A nanobody against an AraC/XylS-type protein from Prevotella

The target is a helix-turn-helix AraC/XylS-type domain-containing protein from an unclassified Prevotella, possibly just one domain of it. The site is mostly helical and mixes polar side chains with hydrophobic ones.

Target sequence: MMTSTLQIQMDNARTFIHHNYQRMPSLHRLALLVGTNECTLKRCFKQSFGTTVFGYLFNLRMEMAVQLLCNTDEPVSTIGYHLGYEHQSHFCTAFKRKYGVSPSLFRDQQNKAVASA

Starting binder, a nanobody of 124 residues: QVKLEESGGGSVQTGGSLRLTCAASGRTLRIFAMGWFRQAPGKEREFVSGIRLMTGYSGYADSVKGRFTISRDNAKNTVDLQMNSLKPEDTAIYYCAAARYVSGLEGEEGYAYWGQGTQVTVSS

Structure prediction before any mutation:
């Protein structure tokens, strides 16, 4: 059972992720910023939102990747860097894990879908 | 070209409820957020609520938090705003808006497509 204080702290952690997904602090630091400890953050965040902090961050970064791939001509490496990946290969691996195809193939497929529509 | 169509506006007494629906049609594959803004007579248009379509993350203006709930149906390309405990100060034209790119939900500048608006009137 979560108290209202814990609910507020978890909402603050989620909000922090949305504003800082490009350069996230450690879990320990995030826990301190929202007024709790790492153990509590891990458990209660998953209870509140159905995924871990890193799972939430992963999903948000992938959402932003799709937006950038669809709406800009930025190179795949530049997109990965903007989302906080140090190496293009790490971004591409993460993207393939989520979407089943590379970022560049995804962009080509989306451009074809728009042109055919 | 994305077309937005609002429905569900009308008149209600203080304390009442209304449900607004915004339907998106056209080239919706590149829409990543939808939201509601409102404009009362003589005032600037203000953010009410928004939702990120891929994740469902939603935000609310402080003045409506706890009373309004935004929801999405990606299969129908619709977003609903359930408005409960309505007050006379909620009287305004409510506009649906959609964004191709969203970094924050509240910024009017991020929204590229706008509906024509629907009137909500809350009487004493």

Every structure and binding effect described here is computed, and none is measured at the bench. Residues are numbered sequentially along each chain, without an antibody numbering scheme. Each variant is made from the working design, the best so far, and compared with it.

1. Binder Arg100, in CDR3, lies against target Asn71 and hydrogen-bonds to it through both backbone and side chain. What happens with glutamine in place of Arg100? Prediction: Predicted affinity decreases, and the binder has no reliable position on the target. Glutamine can also form hydrogen bonds, so arginine's reach or charge may be what is missed.

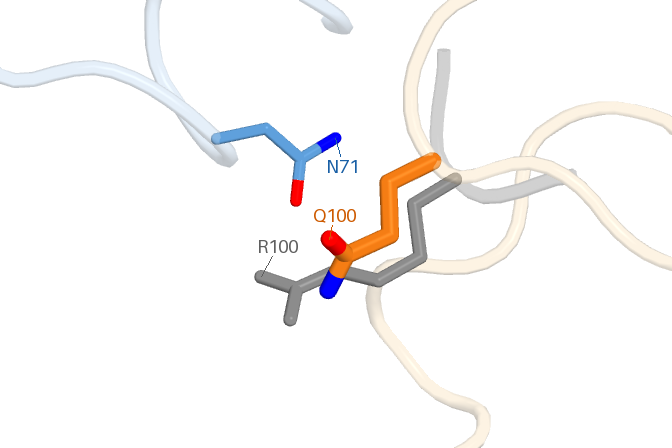
Glutamine in place of Arg100 near target Asn71, with the old side chain gray, the new one orange and the target blue. Throughout, dashed lines are the polar contacts of just the one model drawn; a bond that most other predictions lack is treated as absent in the text.

2. In CDR2, binder Arg52 rests on target His18 and forms a salt bridge with Glu63. What does threonine in place of Arg52 do? Prediction: The mutation decreases predicted affinity and leaves the complex uncertain. Short, neutral threonine cannot form a salt bridge, which is a likely cause.

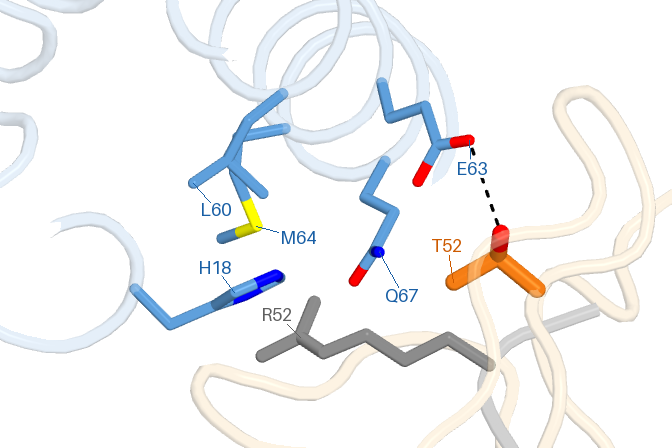
Threonine in place of Arg52, with target His18, Glu63 and Gln67.

3. Binder Tyr57, also in CDR2, packs against target Arg14 and His18. How does the design fare with arginine in place of Tyr57? Prediction: Predicted affinity decreases, and no new contacts can be assigned with confidence. An aromatic ring stacks well with arginine and histidine, and its loss probably matters. The new positive charge may also repel target Arg14.

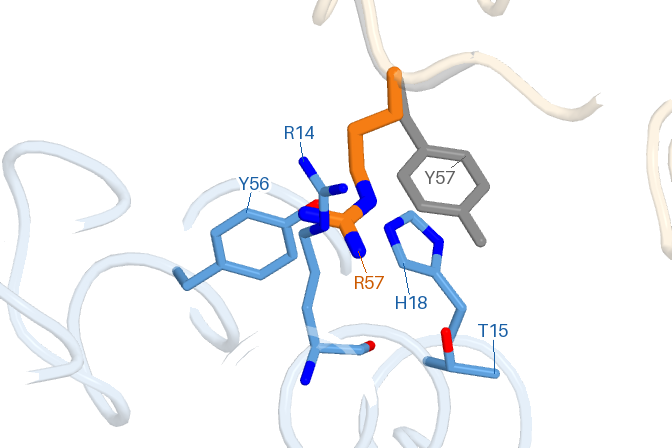
Arginine in place of Tyr57, overlaid on the working design's pose, with target Arg14 and His18.

4. Return to binder Arg52, between target His18 and Glu63. What about valine in place of Arg52? Prediction: There is a decrease in predicted affinity, with no dependable binding geometry. Valine resembles threonine in shape but lacks its hydroxyl. That both fall short suggests a need for length, positive charge or both.

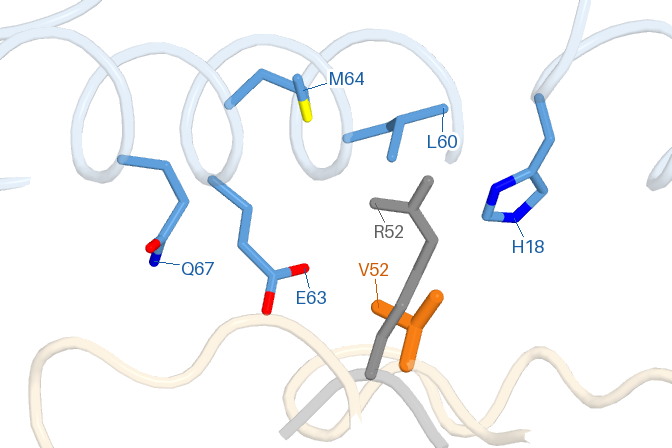
Valine in place of Arg52, with target His18, Leu60 and Glu63.

5. Binder Met54, in CDR2, sits against target Glu63 and Val66. What follows from leucine in place of Met54? Prediction: Predicted affinity decreases, and the binder's placement is unclear. Both side chains are hydrophobic and similar in size, but methionine is unbranched and flexible, so it may follow this surface in a way leucine cannot.

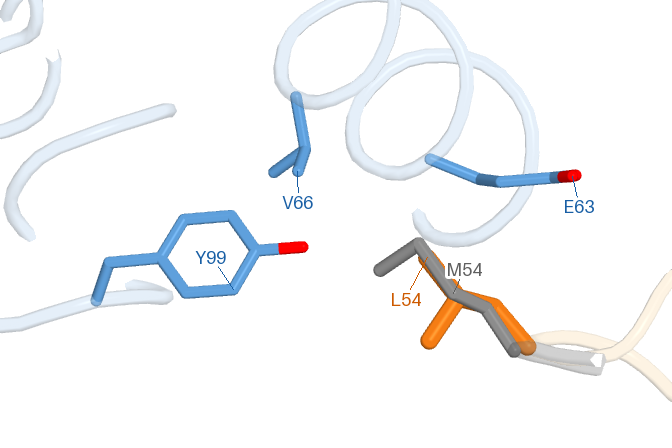
Leucine in place of Met54, with target Glu63, Val66 and Tyr99.

6. Binder Arg30, in CDR1, hydrogen-bonds to target Asn111 and the backbone of Cys70, and packs against Cys70 and Val114. What is the effect of leucine in place of Arg30? Prediction: This variant's predicted affinity decreases, and its contacts cannot be trusted. Leucine offers a nonpolar surface but no side-chain hydrogen bonds, so packing alone is probably not enough here.

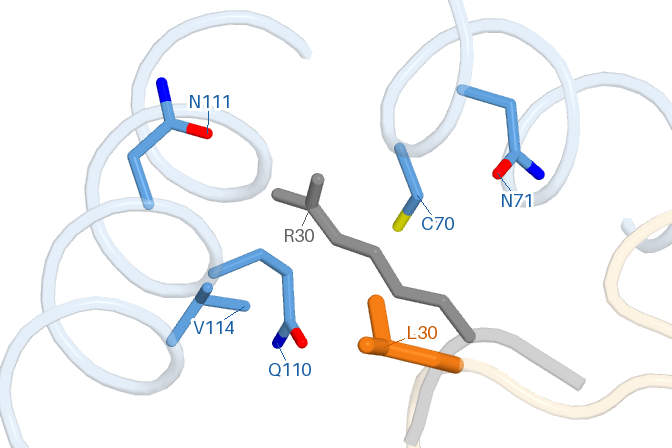
Leucine in place of Arg30, with target Cys70, Asn111 and Val114.

7. Consider binder Tyr57 again, with its ring against target Arg14 and His18. What would asparagine in place of Tyr57 bring? Prediction: It brings a decrease in predicted affinity and no well-defined complex. Neither this small neutral residue nor the long charged one stands in for tyrosine, which points to the ring as the useful feature.

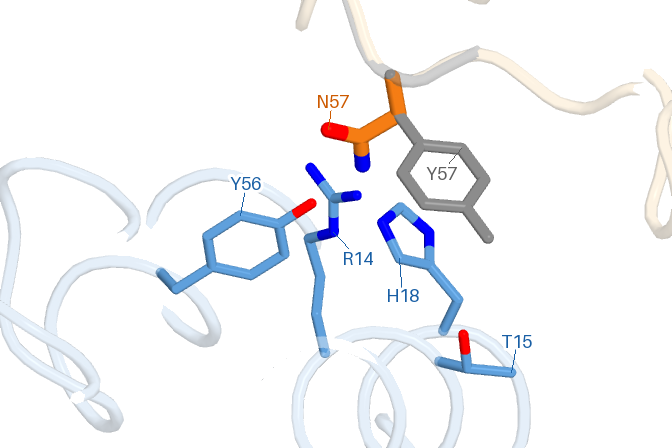
Asparagine in place of Tyr57, overlaid on the working design's pose, with target Arg14 and His18.

8. Binder Arg30 spans target Cys70, Asn111 and Val114. How does the interface respond to glutamate in place of Arg30? Prediction: Predicted affinity decreases, with no convincing arrangement of the two chains, and the starting sequence remains the working design. Like leucine, charged glutamate cannot donate a side-chain hydrogen bond to a backbone carbonyl, which may explain both results.

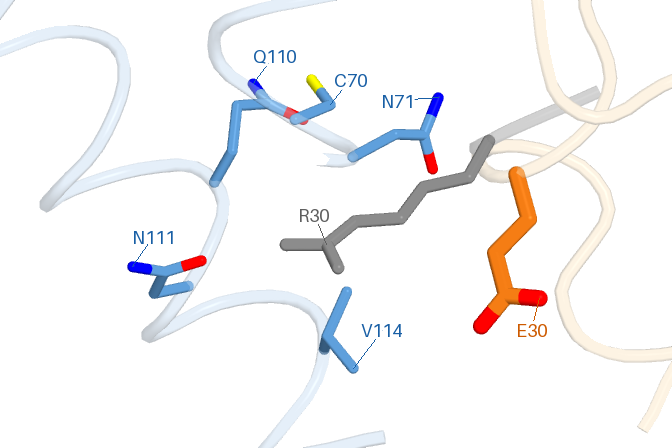
Glutamate in place of Arg30, overlaid on the working design's pose, with target Cys70, Asn111 and Val114.

9. In CDR3, binder Tyr101 lies against target Met64, Gln67 and Leu68. What happens with isoleucine in place of Tyr101? Prediction: Predicted affinity increases greatly, and this variant becomes the working design. Ile101 packs against target Leu68 and Asn71. Elsewhere, binder Leu29 now meets target Val114, and binder Ser103 meets target Tyr21. Binder Arg30 gains a hydrogen bond from its backbone to target Asn71, while it stops packing against Cys70. Since contacts change in both CDR1 and CDR3, the smaller aliphatic side chain may let the whole binder seat better, besides suiting the leucine opposite it.

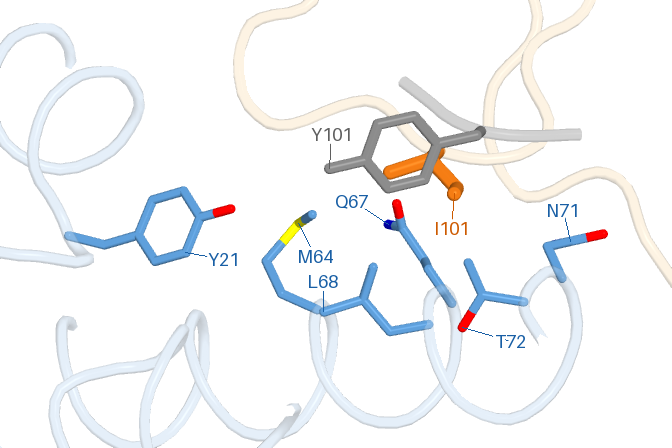
Isoleucine in place of Tyr101, with target Met64, Gln67, Leu68 and Asn71.

10. Binder Phe32, in CDR1, covers target Val66, Gln67 and Cys70. What does leucine in place of Phe32 do? Prediction: Predicted affinity decreases sharply, and the binder can no longer be placed with confidence. Leucine is still hydrophobic, but it probably cannot cover neighboring turns of the target helix as the broad, flat ring does.

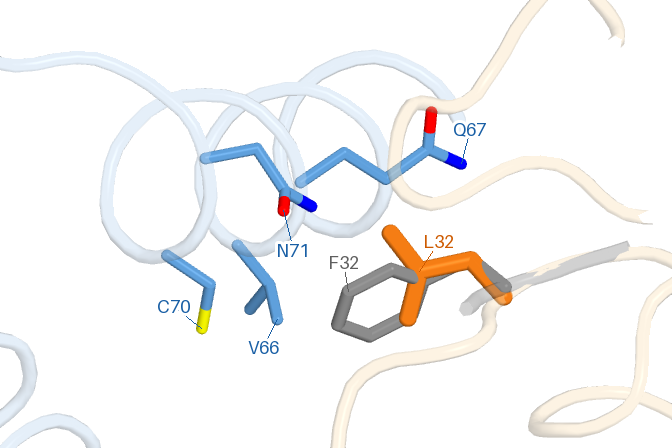
Leucine in place of Phe32, overlaid on the working design's pose, with target Val66, Gln67 and Cys70.

11. Binder Arg52 now packs against both target His18 and Glu63, keeping its salt bridge to the latter. What about tyrosine in place of Arg52? Prediction: A large decrease in predicted affinity follows, and the complex is poorly defined. Tyrosine has bulk that threonine and valine lack, yet all three are neutral. The shared loss appears to be the charge pairing with target Glu63.

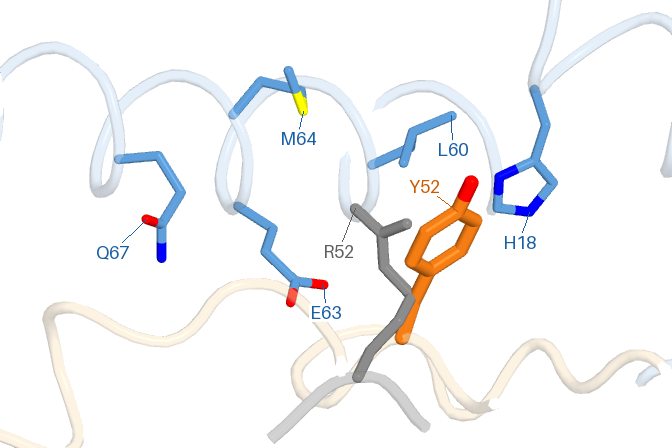
Tyrosine in place of Arg52, with target His18, Glu63 and Met64.

12. Binder Gly104, in CDR3, only grazes target His18 and His19. How does the design fare with proline in place of Gly104? Prediction: Predicted affinity decreases greatly, with no reliable binding mode. Such light contacts do not explain this. Glycine permits backbone angles that proline forbids, so the loop's shape may be disturbed.

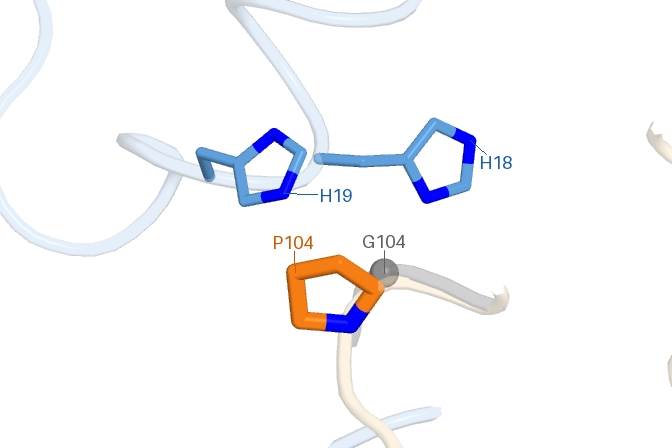
Proline in place of Gly104, overlaid on the working design's pose, with target His18 and His19.

13. Further along CDR3, binder Glu106 hydrogen-bonds to target His19. What follows from tyrosine in place of Glu106? Prediction: The mutation strongly decreases predicted affinity and leaves the binder's position in doubt. A carboxylate is a good partner for histidine, and either its loss or the added bulk could be responsible.

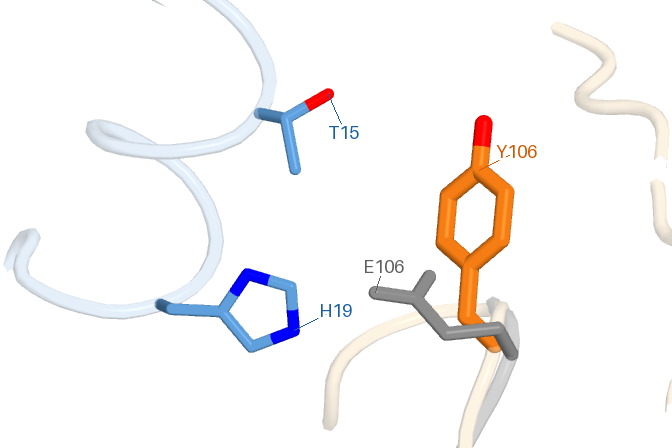
Tyrosine in place of Glu106, overlaid on the working design's pose, with target Thr15 and His19.

14. Binder Ser103, in CDR3, hydrogen-bonds through its backbone to target His18 and through its hydroxyl to that residue's backbone. It also touches target Tyr21 and Met64. What is the effect of tyrosine in place of Ser103? Prediction: Predicted affinity increases, and the mutation joins Ile101 in the working design. Tyr103 keeps only the packing against target Met64, while binder Val102 gains packing against target Gln67. Aromatic rings pair well with methionine, so a better nonpolar fit may outweigh the lost hydrogen bonds.

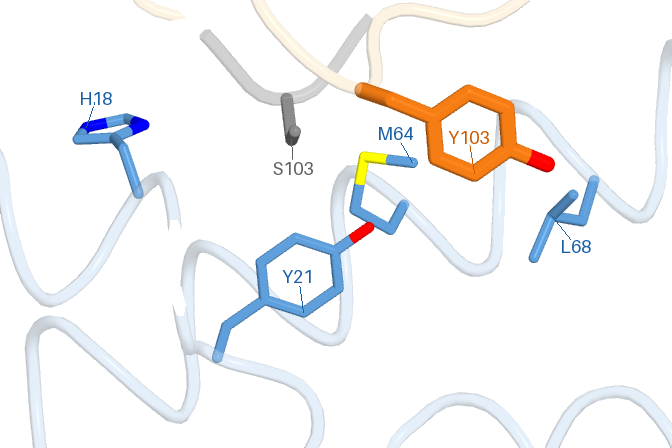
Tyrosine in place of Ser103, with target His18, Tyr21, Met64 and Leu68.

15. Binder Thr55, in CDR2, makes only glancing contact with target Glu63. What would serine in place of Thr55 bring? Prediction: Predicted affinity is essentially unchanged, and the working design keeps threonine. Serine brushes target Glu63 just as lightly, suggesting that threonine's extra methyl group contributes little.

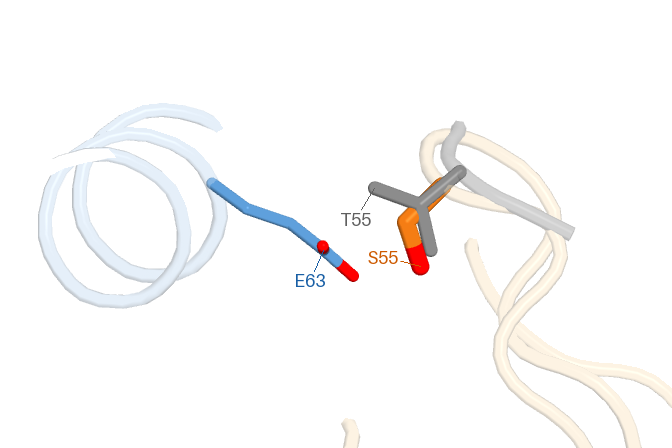
Serine in place of Thr55, with target Glu63.

16. Binder Arg100 still rests against target Asn71, now hydrogen-bonding to it through the backbone alone. What happens with glutamate in place of Arg100? Prediction: Predicted affinity decreases steeply, and no trustworthy complex emerges. Glutamate could in principle keep a backbone bond, so this result, like that for glutamine, suggests a role for arginine's length or positive charge.

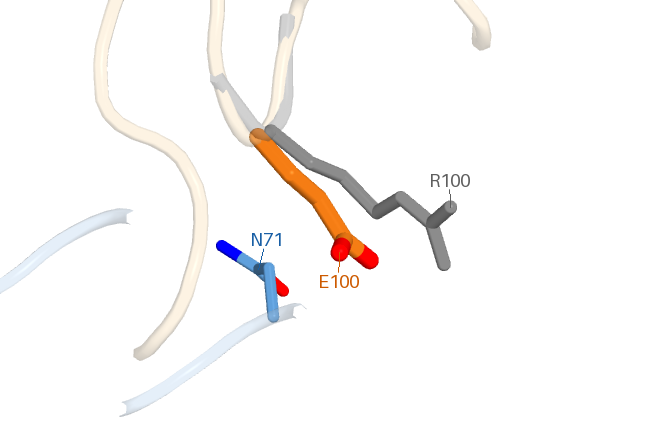
Glutamate in place of Arg100, overlaid on the working design's pose, with target Asn71.

The best design overall is variant 14, with isoleucine in place of Tyr101 and tyrosine in place of Ser103. Its predicted affinity is far higher than that of the starting binder, and its interface is modelled with confidence.

Final sequence: QVKLEESGGGSVQTGGSLRLTCAASGRTLRIFAMGWFRQAPGKEREFVSGIRLMTGYSGYADSVKGRFTISRDNAKNTVDLQMNSLKPEDTAIYYCAAARIVYGLEGEEGYAYWGQGTQVTVSS

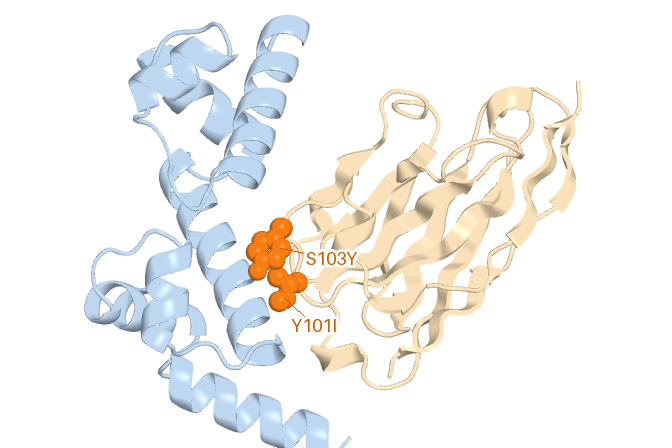
The whole final complex, with the target pale blue, the binder pale orange and the side chains of binder Ile101 and Tyr103 as orange spheres.

What, then, does this target want from a binder? In CDR3, the predictions favor a compact aliphatic side chain, isoleucine, at position 101 against target Leu68 and Asn71, and an aromatic one, tyrosine, at 103 against target Met64. Beside them, the backbones of binder Arg100 and Val102 hydrogen-bond to target Asn71 and Gln67 respectively.

In the other loops, they favor a long hydrogen-bond donor at binder position 30 for target Cys70 and Asn111, a positive charge at 52 for target Glu63, and flexible methionine at 54 beside target Val66. Aromatic rings are preferred at binder position 32, over the target helix from Val66 to Cys70, and at 57, against target Arg14 and His18.

The predictions weigh against replacing the binder's arginines at 30, 52 and 100, using leucine at 32 or 54, or putting proline at 104 or tyrosine at 106. Serine at the lightly engaged position 55 is tolerated, with no predicted gain.